# Mutating a nanobody against a BrnT family toxin

The target was a BrnT family toxin from Gammaproteobacteria.

Target sequence: MPVLSLFGLIFEWHDDKFELVHKKRGITLDEVASVFFDSNSLEKEDFGAYSEQRTLIIGMSNQARLLVVVWTQRDETYRIITAFFPTKHQEREYAHARH

Starting nanobody, numbered sequentially along the chain: EVQLVESGGGLVQPGGSLRLSCAASGFDFDKSILSWVRQAPGKGLEWVATIRPDGDHKDYVDSVKGRFTISRDNAKKSLYLQMNSLRAEDTAVYYCAKPLSSYGSGSSRGQGTLVTVSS

Backbone model:
């Protein structure tokens, strides 16, 4: 997997997946990386019947918009699985979690 | 409970220097990646610098390279930012930040310390 340093953090991703995210949604890895600095972010663990542990985060990006980022971490490396815009329900969850 | 407390801000003339400090508690400081971020008046949050737990791997935003130095003292659980050759555009509230990690607490930042660079 490609590895990139963004804001001093090490990220990796699947090229095919992130080409789709960028082309379809206009979301760059730089913007995704910025979400990890949102101290108001809401994180959830995502357990599936077939899956490794995944974490979902709803957070504000450096472009002042909310993103949902699905990720996991191996050692110090952030593995980004996908990113997309939140639903209205997820936006409300983020707003209520800011206490 | 994660606590990050910044200090060392103040008023300084262009070309001057300041050293910011951050006292940390409530998390495994020695294994944490730590950063400085800043917010200028009326602007969004800007990443400034990051330092890894080993104290040797450091990264900076281009606008501060060669002028700012991030460092850490794991024994004192403290993070530092030495700021030299300060410019008016460096005026901001500076925050000590712990980015989100699956191995620790969630993302955190302190209350900030104001740096004003003005004649």
């Amino acid at each position: 997997m490609p590895v990139l340093s963004l804001f001093g953090l090490i990220f990796e991703w699947h090229d095919d997946k992130f080409e789709l995210v960028h082309k379809k949604r206009g979301i760059t890895l730089d913007e995704v990386a910025s979400v990890f600095f949102d101290s108001n972010s809401l994180e959830k663990e995502d357990f599936g019947a077939y899956s490794e542990q995944r974490t979902l985060i709803i957070g504000m990006s450096n472009q002042a918009r909310l993103l949902v980022v699905v990720w996991t971490q191996r050692d110090e490396t952030y593995r980004i699985i996908t990113a997309f815009f939140p639903t209205k329900h997820q936006e409300r969850e983020y707003a209520h979690a800011r206490h | 409970e994660v606590q990050l407390v910044e200090s060392g801000g103040g008023l300084v003339q262009p070309g001057g220097s300041l050293r910011l400090s951050c006292a940390a508690s409530g998390f495994d400081f020695d294994k944490s990646i730590l950063s400085w971020v800043r917010q200028a008046p009326g602007k969004g949050l800007e990443w400034v610098a990051t330092i890894r737990p080993d104290g040797d791997h450091k990264d900076y935003v281009d606008s501060v390279k060669g002028r700012f130095t991030i460092s850490r003292d794991n024994a004192k659980k403290s993070l530092y930012l030495q700021m030299n050759s300060l410019r008016a555009e460096d005026t901001a509230v500076y925050y000590c930040a712990k980015p989100l990690s699956s191995y620790g607490s969630g993302s955190s930042r302190g209350q900030g310390t104001l740096v004003t660079v003005s004649s």

All structures and mutation effects described here came from computation, and none was measured experimentally.

## Leu100Lys/Ser107Tyr

The first design changed two residues in the nanobody's CDR3 loop. Leu100 lay against the target's Phe36, Ile57 and Trp71, with its backbone hydrogen-bonded to Phe36 and Tyr78. Ser107 only grazed target residues Phe36 to Ser39.

The pair was predicted to be strongly deleterious, and the starting design was kept. No reliable complex emerged. A charged lysine probably suited the hydrophobic patch poorly, though the bulky tyrosine could also have been responsible.

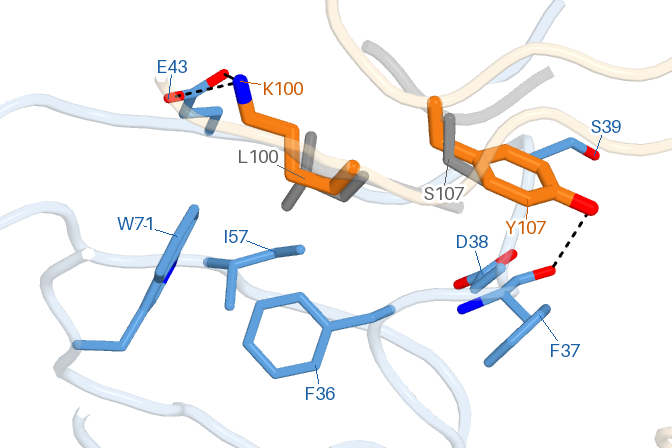
Leu100Lys/Ser107Tyr near target Phe36, Phe37 and Trp71, with old side chains gray, new ones orange and target residues blue. Each close-up shows one of several predicted models, with close polar atoms joined by dashes; the text counts only contacts that most of the models share.

## Asp30Ser/Leu100Ala/Ser102Thr

Here Leu100, on that same hydrophobic patch, became alanine. Nearby Ser102 touched target Trp71 and hydrogen-bonded to Gln73, while Asp30 in CDR1 had no stable contact.

This design scored above the start and became the best design so far. Ala100 let go of target Ile57 and Trp71 but retained Phe36 and the backbone hydrogen bonds. Thr102 added packing against target Gln73, the unchanged Ser107 engaged target Phe37, and Ser30 stayed clear. A smaller residue at 100 may have let the loop settle, or threonine's extra methyl group may have improved the fit.

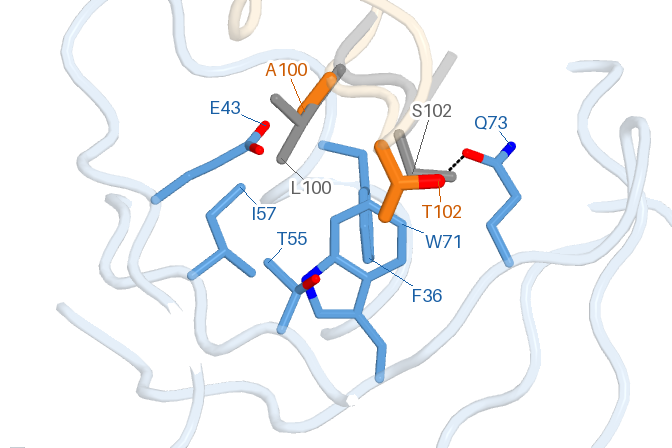
Leu100Ala/Ser102Thr beside target Phe36, Ile57, Trp71 and Gln73.

## Pro99Trp/Tyr103Leu

In CDR3, Pro99 rested on the target's Leu9 and Phe37. Tyr103 lay along target Gln73 and Asp75, hydrogen-bonding to the latter's backbone.

Replacing both put the design far below the best so far, and the nanobody could not be placed with confidence. Tryptophan was plausibly too large for the space that proline filled.

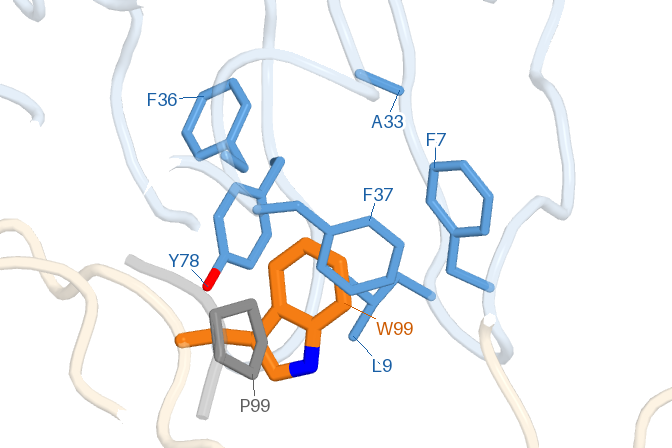
Pro99Trp among target Phe7, Leu9, Phe36 and Phe37.

## Gly106His/Ser107Gln/Ser108Tyr

Three consecutive CDR3 residues were enlarged. Ser107 touched target Phe37 and hydrogen-bonded to the backbone of Phe36 and Phe37. Gly106 and Ser108 merely brushed target Glu43 and Ser39, respectively.

The combination was predicted to be deleterious. Gln107 reached instead to target Asp38, Ser39 and Ser41, and neither new ring found a lasting partner. These polar contacts may have been a poor exchange for a close fit against Phe37.

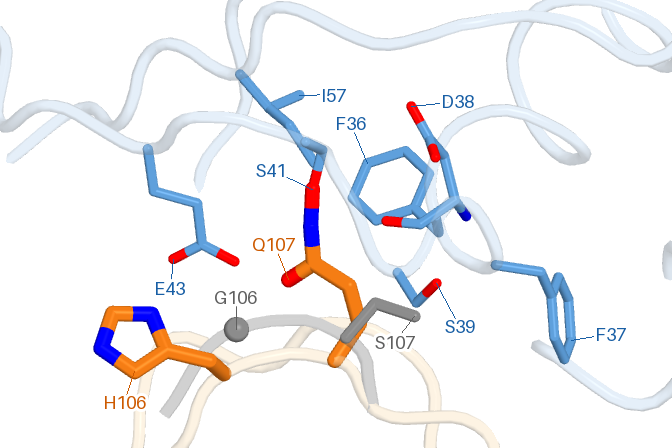
Ser107Gln and Gly106His with target Phe37, Asp38, Ser39, Ser41 and Glu43.

## Tyr103Arg/Ser108Arg

Arginine replaced both Tyr103, which lay on target Gln73 and Asp75, and Ser108, at the fringe of target Ser39.

The predicted effect was neutral, and neither mutation was kept. Arg103 only skimmed target Gln73, and Arg108 remained peripheral. The tyrosine's contacts apparently mattered less than the structure suggested.

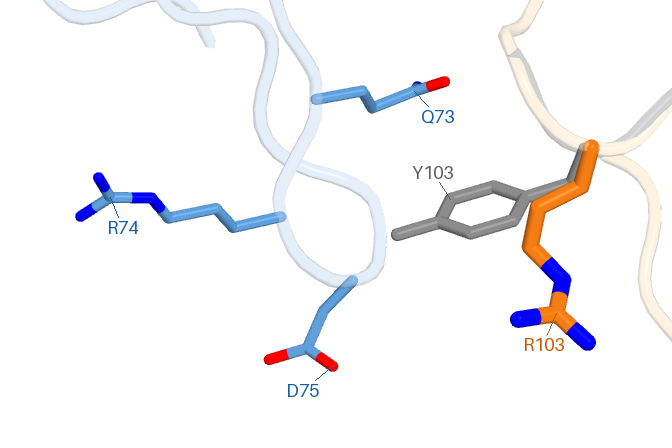
Tyr103Arg next to target Gln73, Arg74 and Asp75.

## Pro53Arg/Ser107Gly

Pro53 in CDR2 leaned on Glu76, in an acidic loop of the target. Its mutation was paired with removal of the Ser107 side chain, which contacted target Phe36 and Phe37.

This design scored about level with the best so far and was set aside. Arg53 formed a salt bridge and a backbone hydrogen bond with target Glu76, while Gly107 lost serine's hydrogen bonds and packing. A gain at one site may have cancelled a loss at the other.

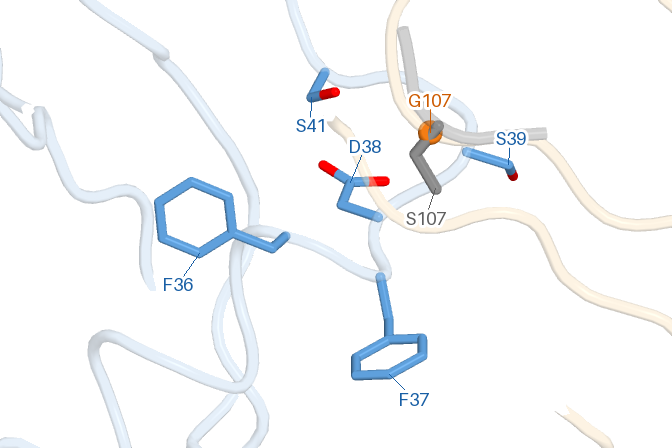
Ser107Gly alongside target Phe36, Phe37, Asp38 and Ser39.

## Pro53Arg/Ser105Gly

Pro53, against target Glu76, again became arginine. This time the accompanying mutation was at CDR3's Ser105, which hardly reached target Glu43.

The pair was predicted to be beneficial and was carried forward. Arg53 made a salt bridge to target Asp75, with packing and a backbone hydrogen bond at Glu76, although the nanobody's Arg52 lost its own bridge to Glu76. Gly105 stayed marginal. Arginine probably suited the acidic loop, now with Ser107 intact, but glycine's flexibility could also have contributed.

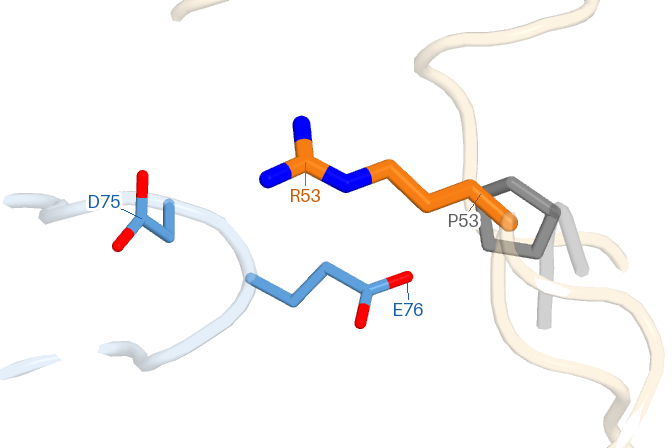
Pro53Arg facing target Asp75 and Glu76.

## Ile33Val/Ala100Ile

Ile33 in CDR1, which touched target Leu9 and Glu76, was shortened. Ala100, seated on target Phe36, was enlarged.

The result scored below the best design so far. Val33 kept only target Leu9, while Ile100 reached target Ile57 and Trp71 as the original leucine had. More hydrophobic contact was therefore no guarantee of improvement: the branched side chain may have crowded the loop, or trimming residue 33 may have cost useful packing.

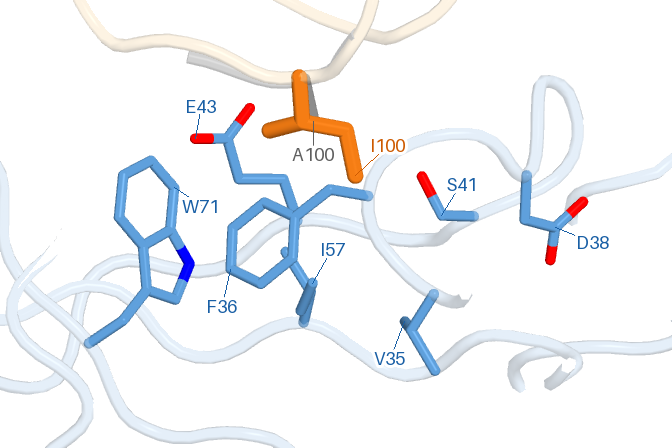
Ala100Ile with target Phe36, Ile57 and Trp71.

## Ile33Lys/Ser35Tyr

Both mutations fell in CDR1, where Ile33 contacted target Leu9 and Glu76, and Ser35 sat against target Phe37.

They were predicted to be strongly deleterious, leaving no dependable binding geometry to inspect. Charge beside the target's leucine, or a large ring in serine's small space, could have disrupted the fit.

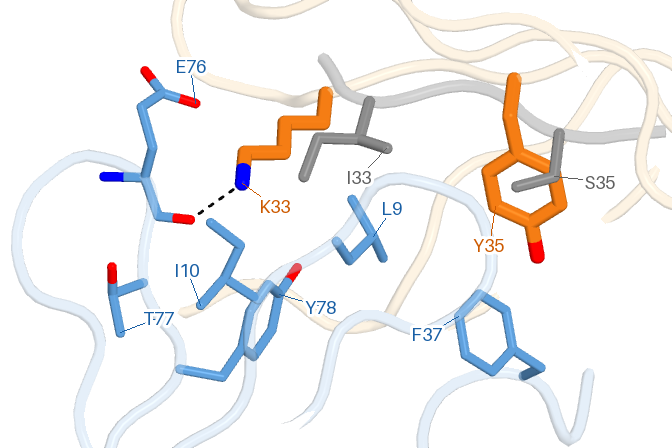
Ile33Lys/Ser35Tyr near target Leu9, Phe37 and Glu76.

## Arg53Pro/Ala100Pro/Thr102Ser

Two residues reverted: Arg53, which engaged target Asp75 and Glu76, and Thr102, which lay on target Trp71 and Gln73. Proline also replaced Ala100, whose backbone paired with that of target Phe36.

This design scored below the best so far. Pro100, having no amide hydrogen to donate, lost that backbone bond. Pro53 gave up the salt bridge, and Ser102 held only a backbone hydrogen bond to target Gln73. Any of these losses could explain the drop.

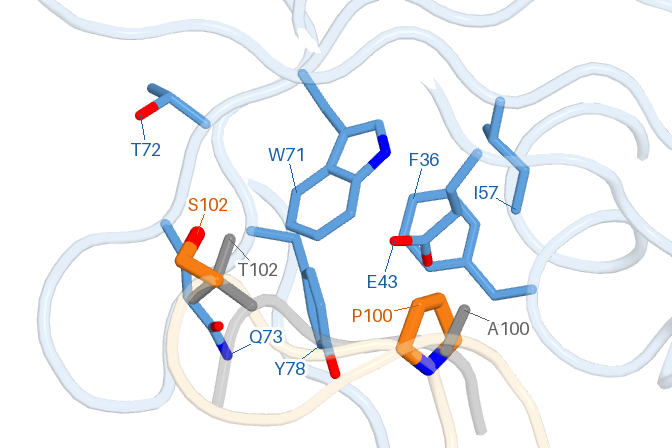
Ala100Pro/Thr102Ser beside target Phe36, Trp71, Gln73 and Tyr78.

## Arg52Phe/Tyr103Asn

Arg52 in CDR2 stretched across target Ile10 and Glu76, while Tyr103 still met target Gln73 and Asp75.

Mutating them was predicted to be neutral, so the best design so far stood. Phe52 covered the same residues as arginine, and Asn103 made no persistent contact. With Arg53 present, position 52 seemed not to need a charge.

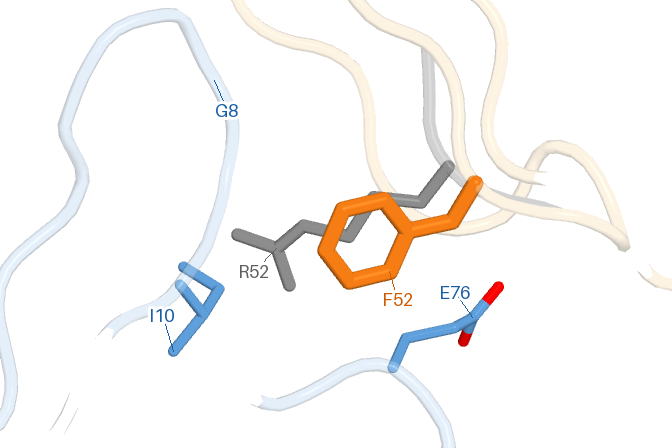
Arg52Phe with target Gly8, Ile10 and Glu76.

## Arg52Thr/Ala100Met/Ser107Tyr

This design shortened Arg52, on target Ile10 and Glu76, and enlarged Ala100 and Ser107, on target Phe36 and Phe37 respectively.

It scored far below the best so far, and its placement on the target was uncertain. As in the first design, a long residue at 100 came with tyrosine at 107. Crowding was a plausible cause, though no single mutation could be blamed.

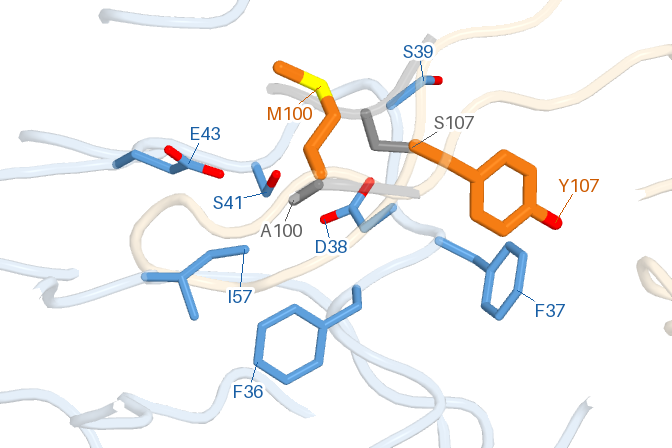
Ser107Tyr and Ala100Met, overlaid on the earlier design's pose, near target Phe36, Phe37 and Ile57.

## Ser32Asn/Ser107Ala

Ser32 in CDR1 had no regular partner on the target. Ser107 touched target Phe37 and hydrogen-bonded to its backbone.

These mutations were predicted to be beneficial, giving a new best design so far. Ala107 stayed against Phe37 without the hydrogen bond, and Asn32 remained off the interface. Elsewhere, Arg53 now formed salt bridges with both Asp75 and Glu76 of the target. A small nonpolar group may have suited the phenylalanine better than a hydroxyl, although Asn32 could have helped indirectly.

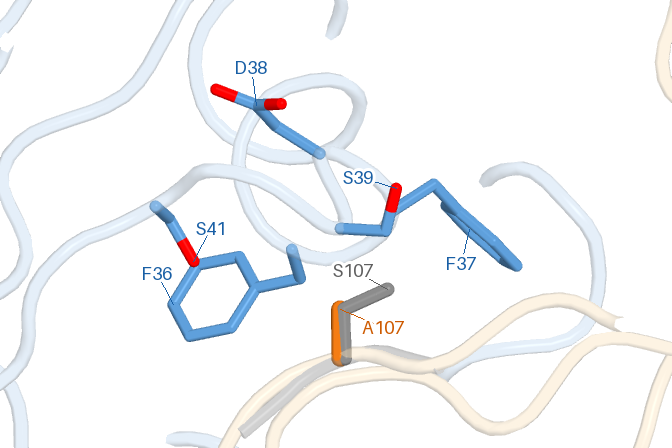
Ser107Ala next to target Phe36, Phe37 and Asp38.

## Ala100Val/Ala107Arg

The two CDR3 alanines, resting on target Phe36 and Phe37 respectively, both received larger side chains.

The predicted effect was strongly deleterious. Val100 kept its backbone bonds and added target Glu43, Ile57 and Trp71, while Arg107 left target Phe37 for Ser39 and Ser41. This echoed the Ile100 and Gln107 designs, suggesting that extra reach came at the expense of the loop's fit.

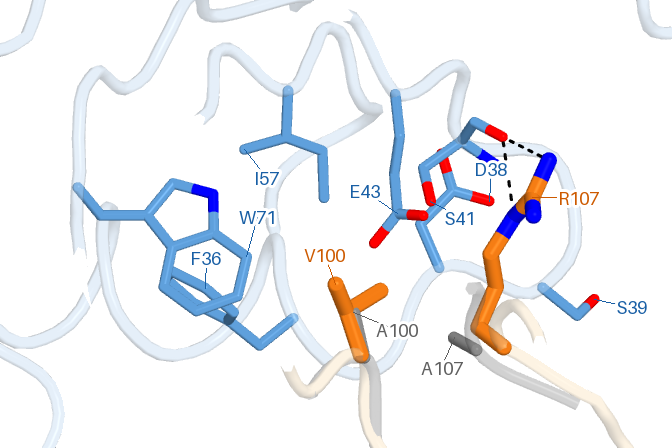
Ala100Val/Ala107Arg among target Phe36, Ser39, Ser41 and Trp71.

## Arg52Lys/His57Asp/Tyr103Val

In CDR2, Arg52 contacted target Ile10 and Glu76, whereas His57 had no consistent contact. Tyr103 lay on target Gln73 and Asp75.

The design scored roughly even with the best so far and was not adopted. Lys52 retained only Glu76, and neither Asp57 nor Val103 engaged the target. A new hydrogen bond from the nanobody's Asp59 to target Ser5 may have offset small losses.

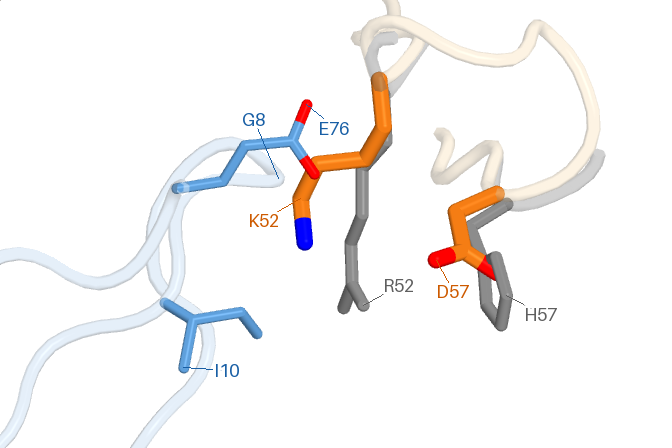
Arg52Lys/His57Asp with target Gly8, Ile10 and Glu76.

## Arg52Ile/Asp59Phe

Two charged CDR2 residues became hydrophobic: Arg52, over target Ile10 and Glu76, and Asp59, against target Gly8.

Together they scored far below the best design so far. Ile52 lost target Ile10, while Phe59 touched target Ser5 as well as Gly8. These modest shifts did not explain so large a drop. Since the Lys52 design had tolerated losing Ile10, bulk at 59 or branching at 52 seemed likelier causes.

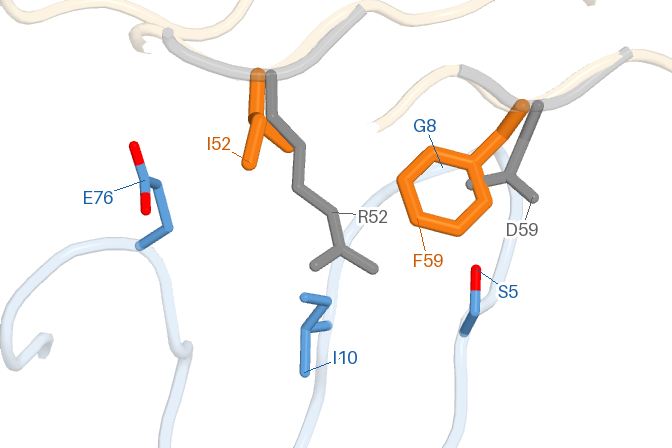
Arg52Ile/Asp59Phe near target Ser5, Gly8, Ile10 and Glu76.

## Asp28Thr/Tyr103Asp

Asp28 in CDR1 made no sustained contact with the target. Tyr103, beside target Gln73 and Asp75, became acidic.

The pair was predicted to be neutral and was not kept. Neither new residue held on to the target, again suggesting that the tyrosine was dispensable.

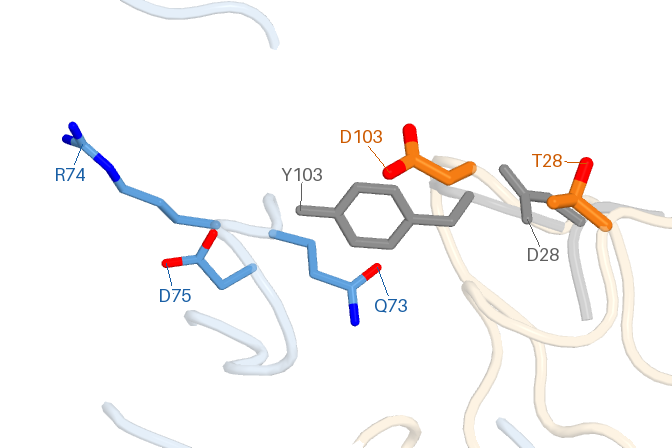
Tyr103Asp and Asp28Thr, shown with target Gln73, Arg74 and Asp75.

## Asp30Ser/Ser32Asn/Pro53Arg/Leu100Ala/Ser102Thr/Ser105Gly/Ser107Ala

The best design overall carried these seven mutations. It scored far above the start, and its interface was predicted with confidence.

Final sequence: EVQLVESGGGLVQPGGSLRLSCAASGFDFSKNILSWVRQAPGKGLEWVATIRRDGDHKDYVDSVKGRFTISRDNAKKSLYLQMNSLRAEDTAVYYCAKPASTYGGGASRGQGTLVTVSS

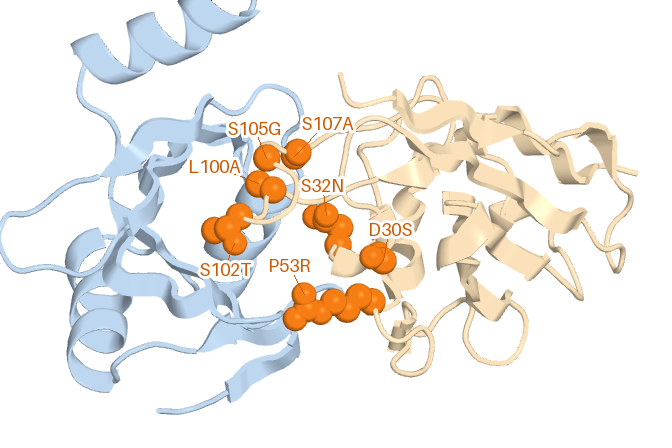
The whole final complex, with the target pale blue, the nanobody pale orange and side chains that differ from the start as orange spheres.

## What the predictions favored

Against the target's Leu9, Phe36 and Phe37, the predictions favored compact binder residues. Alanine was preferred at 100, where the backbone hydrogen-bonded to target Phe36 and Tyr78, and at 107, where a methyl group met target Phe37. The binder's Ile33, Ser35 and Pro99 completed this surface. Its Trp47 and Thr50, never mutated, hydrogen-bonded to the backbone of target Phe7.

Around that core, the favored designs placed a positive arginine at 53 against target Asp75 and Glu76, and threonine at 102 against target Trp71 and Gln73. Binder position 52 accepted arginine, lysine or phenylalanine, and 103 tolerated charged, polar and nonpolar replacements.

Because mutations always came in groups, these individual preferences remained inferences. Taken together, the predictions argued against larger residues at binder positions 100 and 107, proline at 100, bulky aromatics at 35, 59 and 99, and a shorter or charged residue at 33. They favored small side chains and intact backbone hydrogen bonds at the target's phenylalanines, with positive charge facing its acidic loop.